# Design review: a minibinder for Selenomonas SecB

The target is the protein-export chaperone SecB from Selenomonas.

Target sequence: MKMNIMTEYHSPLILEMLEIVEGVFKKKDSDADEIDLIIRPQYSIEQQGDDLYSVTLSLTLSATNEEIYIHVKGKALFHTTSEHQALIQKNTLAIMFPYLRSYITSLTAQPGVTPIVLPPMNIVAMLEELEKS

Starting binder sequence: GTLNFEVRVTLIKKRDENGNLYPHLKRVEIIPLYAEGYSEEDADEIFAEKINEAVDAAFDLLDAFDADDDEDEEIEFIFSFSIEDDS

Predicted structure:
């Protein structure tokens, strides 16, 4: 049993850099009032030095009849003294997904068109989907 | 158990290839302050959930600001969490 996980004032995880390295939005004309989207995440992490990790998260969104296709990939550098890999994965997802969510809203915003806005992240569902790959 | 921590989110407005302003995530810092009585797994789940909420909230708050467009302005949001569970 562990009584105290952290007793010191330290920053366990810092995002220092994030960039979008891939961005695709394709849309067909559609008469449908509602379109169901499937979200496919992909995650990878590579340690690049002591306390330095490069993380890549991609989201691919597609509609059943291919009315909409979106692919975005973000790459970020994180600093952490933690060596706990599951914590690093969970925290980096928690940071990067909201950014990609916001980016997709901007990517799909066109004059006279309703932007595509993703729902808030479900971390458990995201982790389960990632483990299938 | 007890968890106290901060999440600090720094956003900056940038222009895309079409000249449209979008919020960009410049920095996120998680500052643990105190933890007692949680397993590592339970604390990890709480941290991830609250970090996600904080970053989402920062983007939502920035959207609520009707900013005339000053590229390169940084805005820092600081979220404090105090979590207690009697089990």
């Amino acid at each position: 049993m562990k009584m105290n996980i952290m007793t010191e004032y330290h920053s366990p995880l810092i995002l220092e850099m994030l960039e979008i390295v891939e961005g695709v939005f394709k849309k067909k004309d559609s008469d449908a009032d509602e379109i169901d989207l499937i979200i496919r995440p992909q995650y990878s992490i590579e340690q690049q030095g002591d306390d330095l990790y490069s993380v890549t998260l991609s989201l691919t969104l597609s509609a059943t009849n291919e009315e909409i296709y979106i692919h975005v990939k973000g790459k970020a550098l994180f600093h952490t003294t933690s060596e706990h890999q599951a914590l690093i994965q969970k925290n980096t997802l928690a940071i990067m997904f909201p950014y990609l969510r916001s980016y997709i809203t901007s990517l799909t915003a066109q004059p006279g068109v309703t932007p595509i806005v993703l729902p808030p992240m479900n971390i458990v569902a995201m982790l389960e989907e990632l483990e299938k790959s | 158990g007890t968890l106290n921590f901060e999440v600090r989110v720094t956003l900056i407005k940038k222009r895309d290839e079409n000249g449209n302003l979008y919020p960009h995530l410049k920095r996120v810092e998680i500052i643990p302050l105190y933890a007692e009585g949680y397993s590592e797994e339970d604390a990890d789940e709480i941290f991830a959930e609250k970090i996600n909420e904080a970053v989402d909230a920062a983007f939502d708050l920035l959207d609520a600001f009707d900013a005339d467009d000053d590229e390169d302005e940084e805005i820092e949001f600081i979220f404090s969490f105090s979590i207690e569970d009697d089990s």

All structures and outcomes here are predictions from a structural model, plausible but not checked by experiment.

## The binder's second strand and first helix

Step 1 makes the binder replacements L25V+D44V+V55L. Leu25, on the strand, rests against target Leu15, Leu18 and Tyr99, while on the helix Asp44 meets target Leu87 and Val55 meets target Pro98. The combination is predicted to be deleterious. The model cannot place this variant reliably, so the cause is open, and the starting design remains the parent sequence.

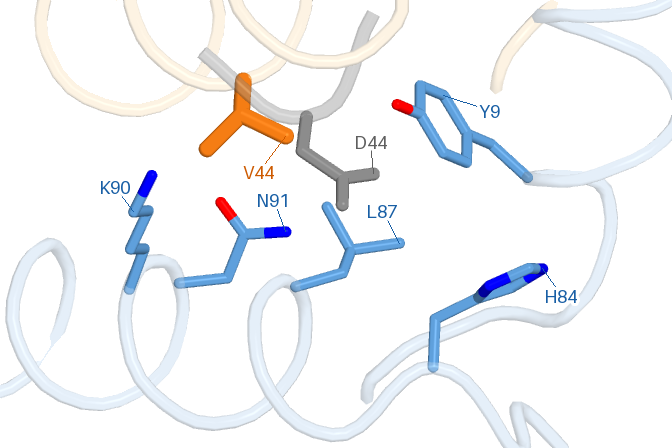
D44V near target Tyr9, Leu87 and Asn91, with the old side chain gray, the new one orange and target residues blue. Only one of the repeated predictions is pictured each time, with dashes for its possible hydrogen bonds; some don't hold up in repeat predictions, and the text doesn't count them.

Step 2, I51Q, changes a helix residue nestled against target Asn91, Ala94 and Ile95. Computed binding goes down sharply. No dependable pose emerges, but a polar amide is probably a poor match for this largely nonpolar patch.

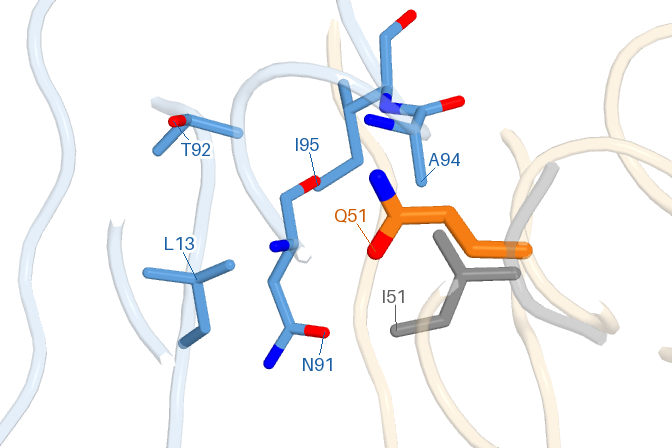
I51Q, laid onto the earlier design's pose, near target Asn91, Ala94 and Ile95.

Step 3 is P23N+E29Q+A35Q, all along the strand. Pro23 grazes target Tyr99 and Ser102, Glu29 lies against target Ser11, and Ala35 brushes target Ile5. The variant ranks lower. Its placement is uncertain, and no single replacement can be blamed.

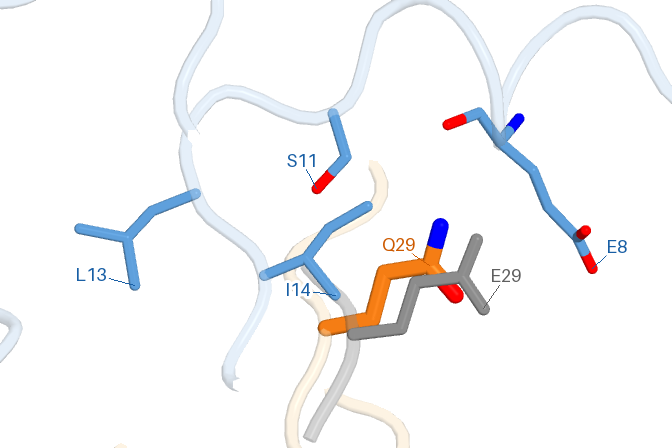
E29Q near target Ser11, Leu13 and Ile14.

Step 4 tries A35P alone, at the residue that brushes target Ile5. It is predicted to be neutral and is not kept. Proline makes no lasting target contact, suggesting that alanine's light touch contributes little.

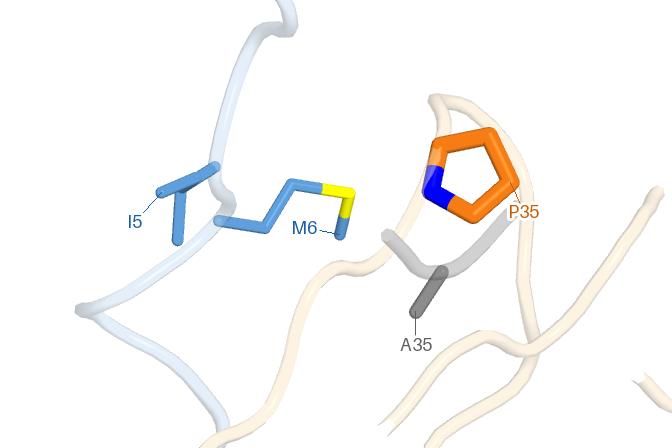
A35P near target Ile5 and Met6.

In step 5, I31Y+E40L+A48S, Ile31 has no regular target partner, Glu40 skims target His84, and Ala48 sits against target Lys90. The set comes out behind in the prediction. Without a trustworthy pose, the contacts offer no explanation.

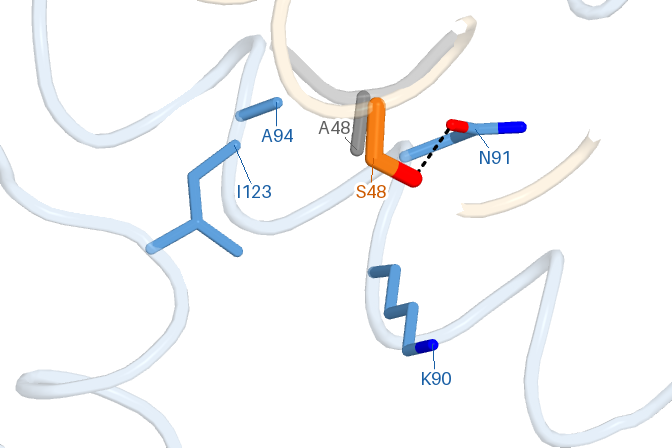
A48S near target Lys90, Ala94 and Ile123.

Step 6, V28L, alters a strand residue that shares a backbone hydrogen bond with target Leu15 and leans on target Ile95. The replacement is predicted to be harmful. The complex is poorly defined; valine's compact, beta-branched shape may suit the paired strands better than the longer leucine.

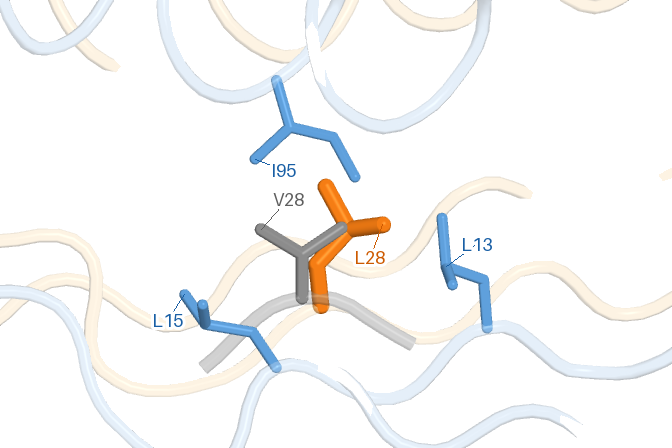
V28L near target Leu13, Leu15 and Ile95.

## The helix face around target Ala94 and Pro98

Step 7 combines N20K+I31N+N52S. Neither Asn20 nor Ile31 consistently reaches the target, while Asn52 touches target Ala94 and Met121. Computed binding goes up, and this becomes the parent sequence. Lys20 remains out of contact and Asn31 just reaches target Pro12. Ser52 keeps both partners and adds target Pro98, while binder Ala48 gains target Ile123. The smaller serine may let the helix settle closer, though its share of the gain is not isolated.

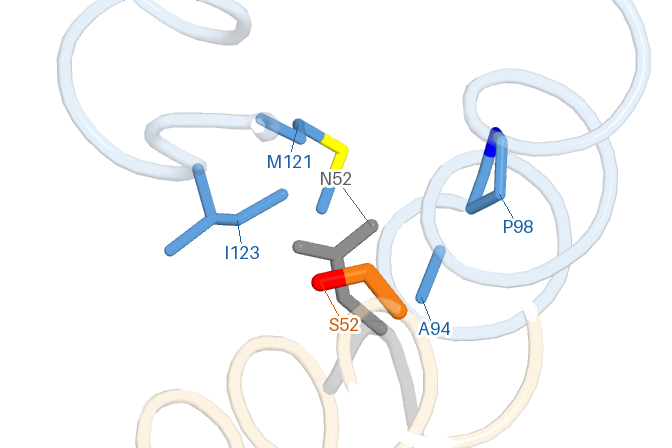
N52S near target Ala94, Pro98, Met121 and Ile123.

Step 8 is Y34G+E45K+D56S. Tyr34 lightly touches target Met6, and Glu45 target Ile123 and Val124; Asp56 lies against target Pro98 and forms a salt bridge with target Arg101. The variant ranks lower. Gly34 still grazes Met6, but Ser56 loses the salt bridge and Lys45 comes near the like-charged target Lys90. Either charge change could cost something, as could a flexible glycine in the strand.

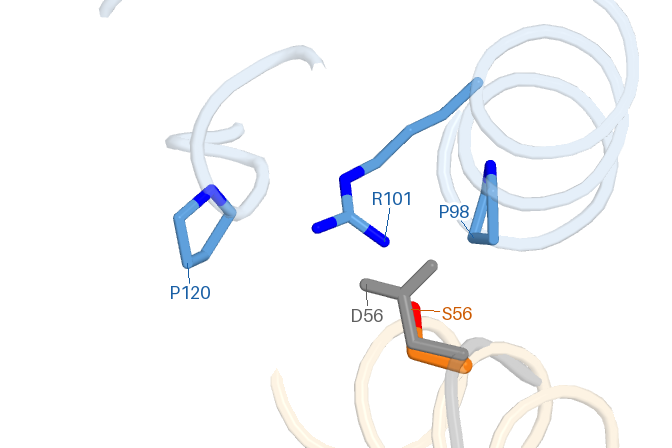
D56S near target Pro98, Arg101 and Pro120.

## The strand and helix near the target's N-terminal region

Step 9 brings R27Q+P32L+E40M. In the parent sequence, Arg27 rests on target Ile14, Pro32 rests on target His10, and Glu40 has a backbone-mediated hydrogen bond with target Tyr9. The prediction puts this variant far behind. No credible arrangement is found, leaving the reason unclear.

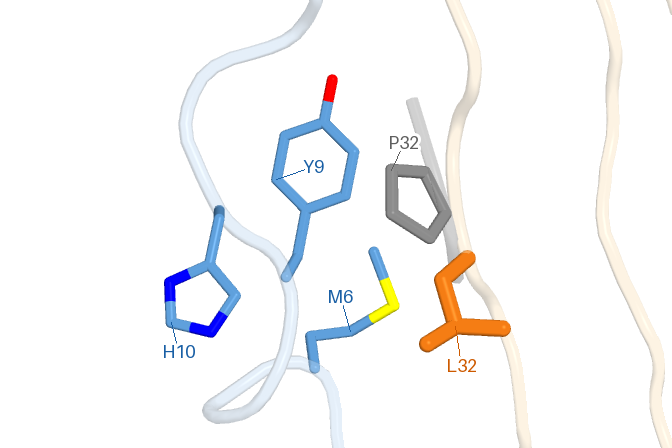
P32L near target Met6, Tyr9 and His10.

Step 10, P23H+L33A+E45P, changes residues with only glancing contacts: Pro23 with target Tyr99 and Ser102, Leu33 with target Met6, and Glu45 with target Ile123 and Val124. It is predicted to be strongly deleterious, and the pose is unresolved. Proline cannot donate a backbone hydrogen bond and may disrupt the helix at position 45, but it is not tested alone.

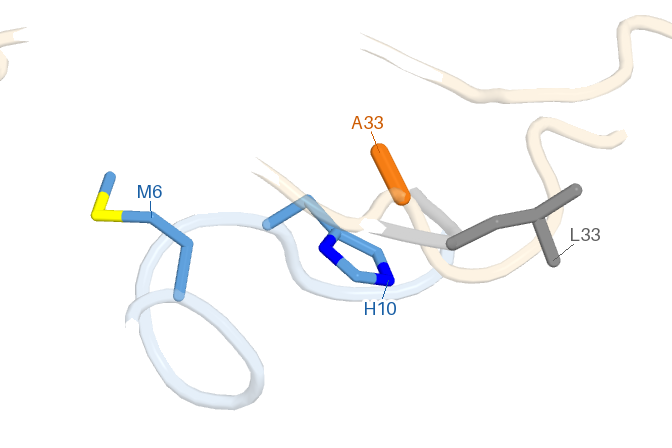
L33A near target Met6 and His10.

## The helix face and its flanking strand

Step 11 is Y34E+E45D+S52N. Tyr34 brushes target Met6, Glu45 skims target Ile123 and Val124, and Ser52 meets target Ala94, Pro98 and Met121. Computed binding goes down. Asp45 forms a salt bridge with target Lys90 and binder Leu25 gains target Leu15, but Glu34 loses contact and Asn52 retains only Ala94. This fits a preference for serine over asparagine, without proving it.

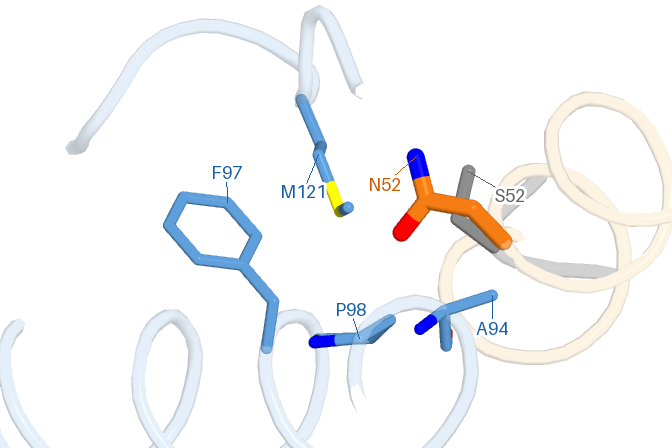
S52N near target Ala94, Pro98 and Met121.

In step 12, I30L+L33T+A48V, Ile30 lies against target Leu13 and Ile95, Leu33 grazes target Met6, and Ala48 touches target Ile123. The variant ranks much lower and cannot be positioned with confidence. A reshaped side chain at 30 or extra bulk at 48 might fit poorly, but the effects cannot be separated.

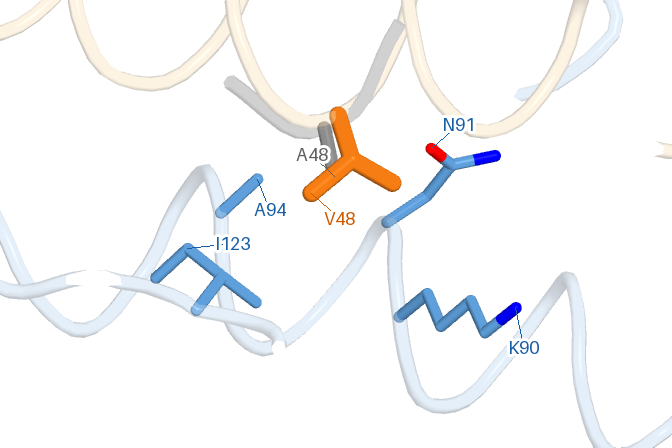
A48V near target Lys90, Ala94 and Ile123.

Step 13, F59E, replaces a ring that rests against target Tyr99 and Ser102. It is predicted to be very harmful. Glutamate only skims those residues and target Pro98. Binder Pro23 gains a hydrogen bond with Tyr99, and contacts near the target's N-terminus shift, but these apparently cannot make up for trading a broad nonpolar ring for a charge.

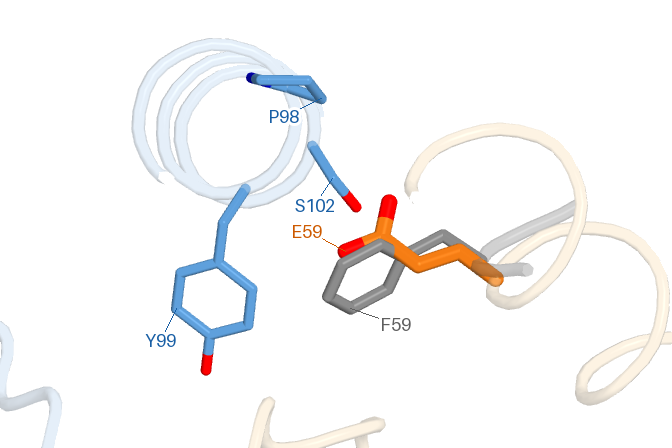
F59E near target Pro98, Tyr99 and Ser102.

## The strand beside target Leu13

Step 14, I30V, shortens the side chain touching target Leu13 and Ile95. It comes out ahead in the prediction and becomes the parent sequence. Val30 gives up those side-chain contacts but forms a backbone hydrogen bond with Leu13. In this setting, a smaller beta-branched residue may let the strands pair more closely.

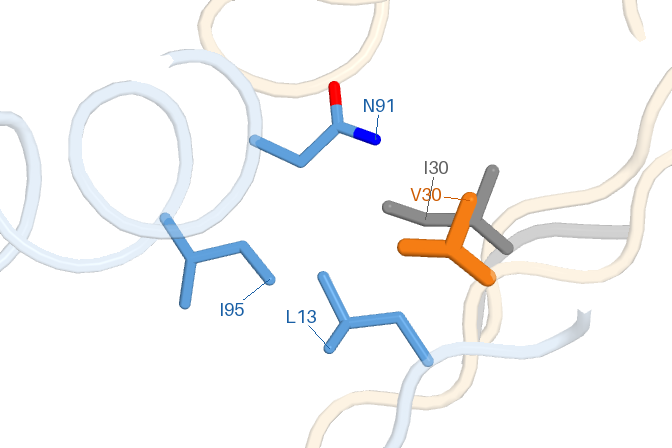
I30V near target Leu13, Asn91 and Ile95.

Step 15 tests Y34E alone, where tyrosine lightly touches target Asn4 and Met6. The replacement is predicted to be deleterious. Glutamate finds no steady partner. So faint a contact hardly explains the loss, and the ring may also support the binder's fold. This replacement could account for some of the drop in step 11.

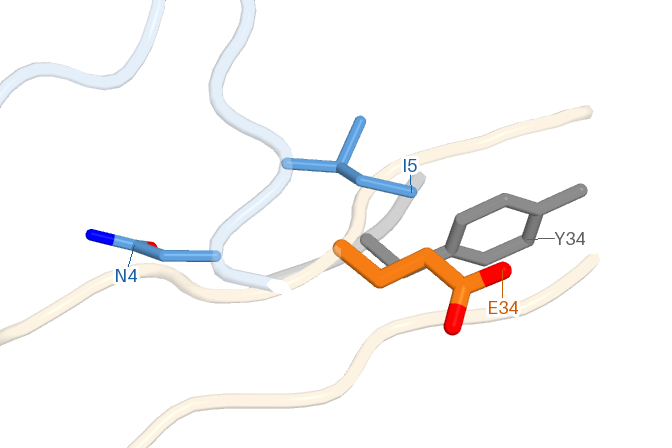
Y34E near target Asn4 and Ile5.

## The surface around target Leu87 and Asn91

Step 16 is E29D+D44L+F59P. Glu29 lies against target Ile14, Asp44 hydrogen-bonds to target Tyr9 and touches it and target Leu87, and Phe59 covers target Tyr99 and Ser102. Computed binding falls steeply. Asp29 makes only faint contacts, Leu44 keeps only Leu87, and Pro59 just reaches Ser102. Binder His24, Glu40 and Phe47 also lose contacts. Given step 13, removing the ring is a likely contributor, and proline may distort the helix too.

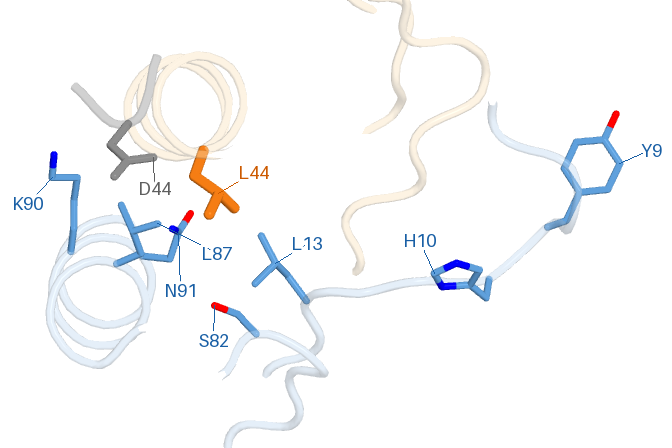
D44L near target Tyr9, Leu87 and Asn91.

Step 17, I51V, trims the residue set against target Asn91, Ala94 and Ile95. The variant ranks far lower. Valine keeps Ala94 and Ile95 but no longer reaches Asn91, and a new contact between binder Phe47 and target Tyr9 does not compensate. Together with I51Q, this suggests that the site needs both isoleucine's reach and its nonpolar character.

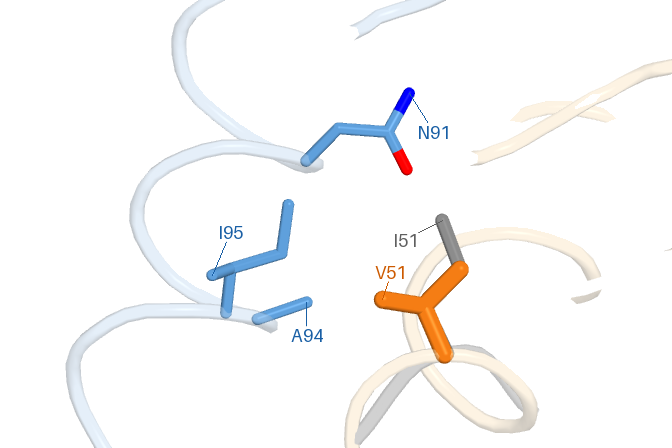
I51V near target Asn91, Ala94 and Ile95.

Step 18 combines V30I+P32Y+D44A. Val30 pairs with the backbone of target Leu13, Pro32 lies along target His10, Ser11 and Pro12, and Asp44 touches target Leu87 and hydrogen-bonds to target Tyr9. The set is predicted to be beneficial and becomes the parent sequence.

Ile30 keeps the backbone bond while regaining side-chain contact with target Leu13 and Ile95. Tyr32 reaches across target Pro12, Leu13 and Leu87 and hydrogen-bonds to target Asn91. Ala44 keeps Leu87 and gains a backbone-mediated hydrogen bond with Asn91. Elsewhere, binder Leu25 and Val28 gain target Leu15 and Glu40 bonds to target His84, while some contacts with target Tyr9, His10 and Leu18 disappear. Alanine may make room for the tyrosine ring, but no replacement can be credited alone.

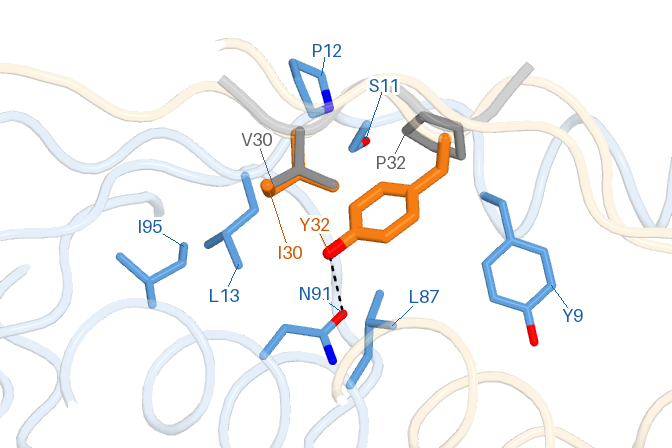
P32Y and V30I near target Pro12, Leu13, Leu87, Asn91 and Ile95.

## The paired strands and the patch at target Met121

Step 19 is I30Y+A35I+S52W. Ile30 pairs with target Leu13 and touches it and target Ile95, Ala35 grazes target Ile5 and Met6, and Ser52 meets target Ala94 and Met121. The variant comes out behind in the prediction.

Trp52 spreads over a wide patch, including target Phe97, Met121, Ile123 and Met126, but the binder shifts. Tyr30 moves to target Ser11, Pro12 and Asn91, Ile35 loses contact, and the backbone bonds to target Leu13 and Leu15 disappear. The added bulk probably disturbs strand pairing that matters more than the extra surface.

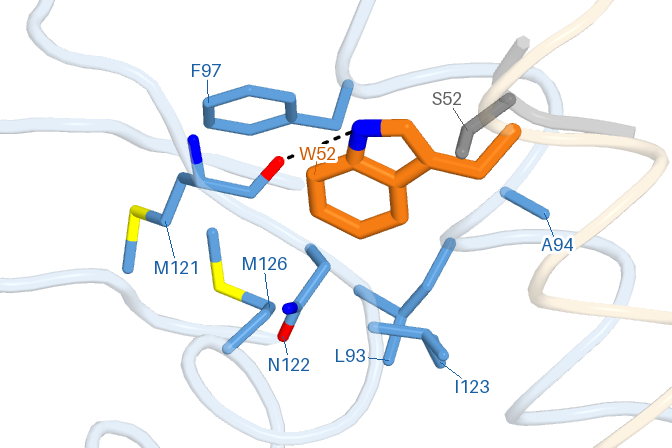
S52W near target Ala94, Phe97, Met121 and Ile123.

## The resulting design

The best design comes from step 18 and carries N20K+I31N+P32Y+D44A+N52S, with position 30 back at isoleucine. It ranks far higher than the start, and its predicted interface is confident.

Final binder sequence: GTLNFEVRVTLIKKRDENGKLYPHLKRVEINYLYAEGYSEEDAAEIFAEKISEAVDAAFDLLDAFDADDDEDEEIEFIFSFSIEDDS

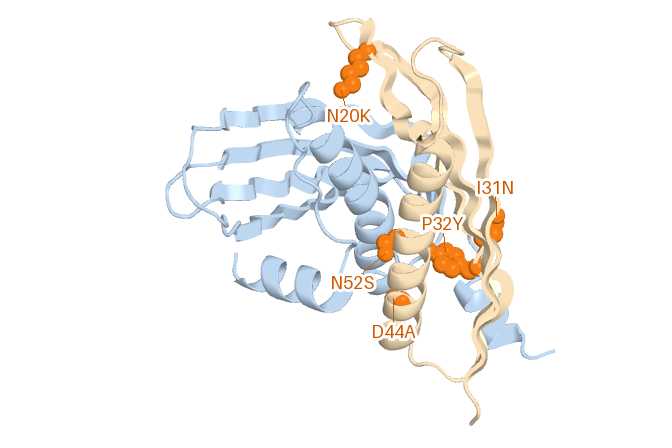
The final complex, with the target pale blue, the binder pale orange and side chains that differ from the start as orange spheres.

## What the target wants

The predictions favor a binder strand that pairs with the backbone of target Leu13 and Leu15. Beta-branched residues suit it: valine at 28, and valine or isoleucine at 30. At one end, binder His24 hydrogen-bonds to target Leu18 and Tyr99, and Leu25 adds nonpolar contact. At the other, Tyr32 is favored together with Ala44 and Ile30, engaging target Leu87 and Asn91.

On the binder helix, the clearest preferences are isoleucine at 51, against target Asn91, Ala94 and Ile95, and phenylalanine at 59, against target Tyr99. Less direct evidence supports small residues at 48 and 52, valine at 55, and acids facing the target's positive charges: Asp56 for Arg101, and Glu41 and Glu45 for Lys90.

The predictions argue against shortening Ile51 or making it polar, and against leucine at 28 or glutamate at 34 or 59. They also suggest avoiding prolines within the helix, and large rings that gain surface at the expense of strand pairing.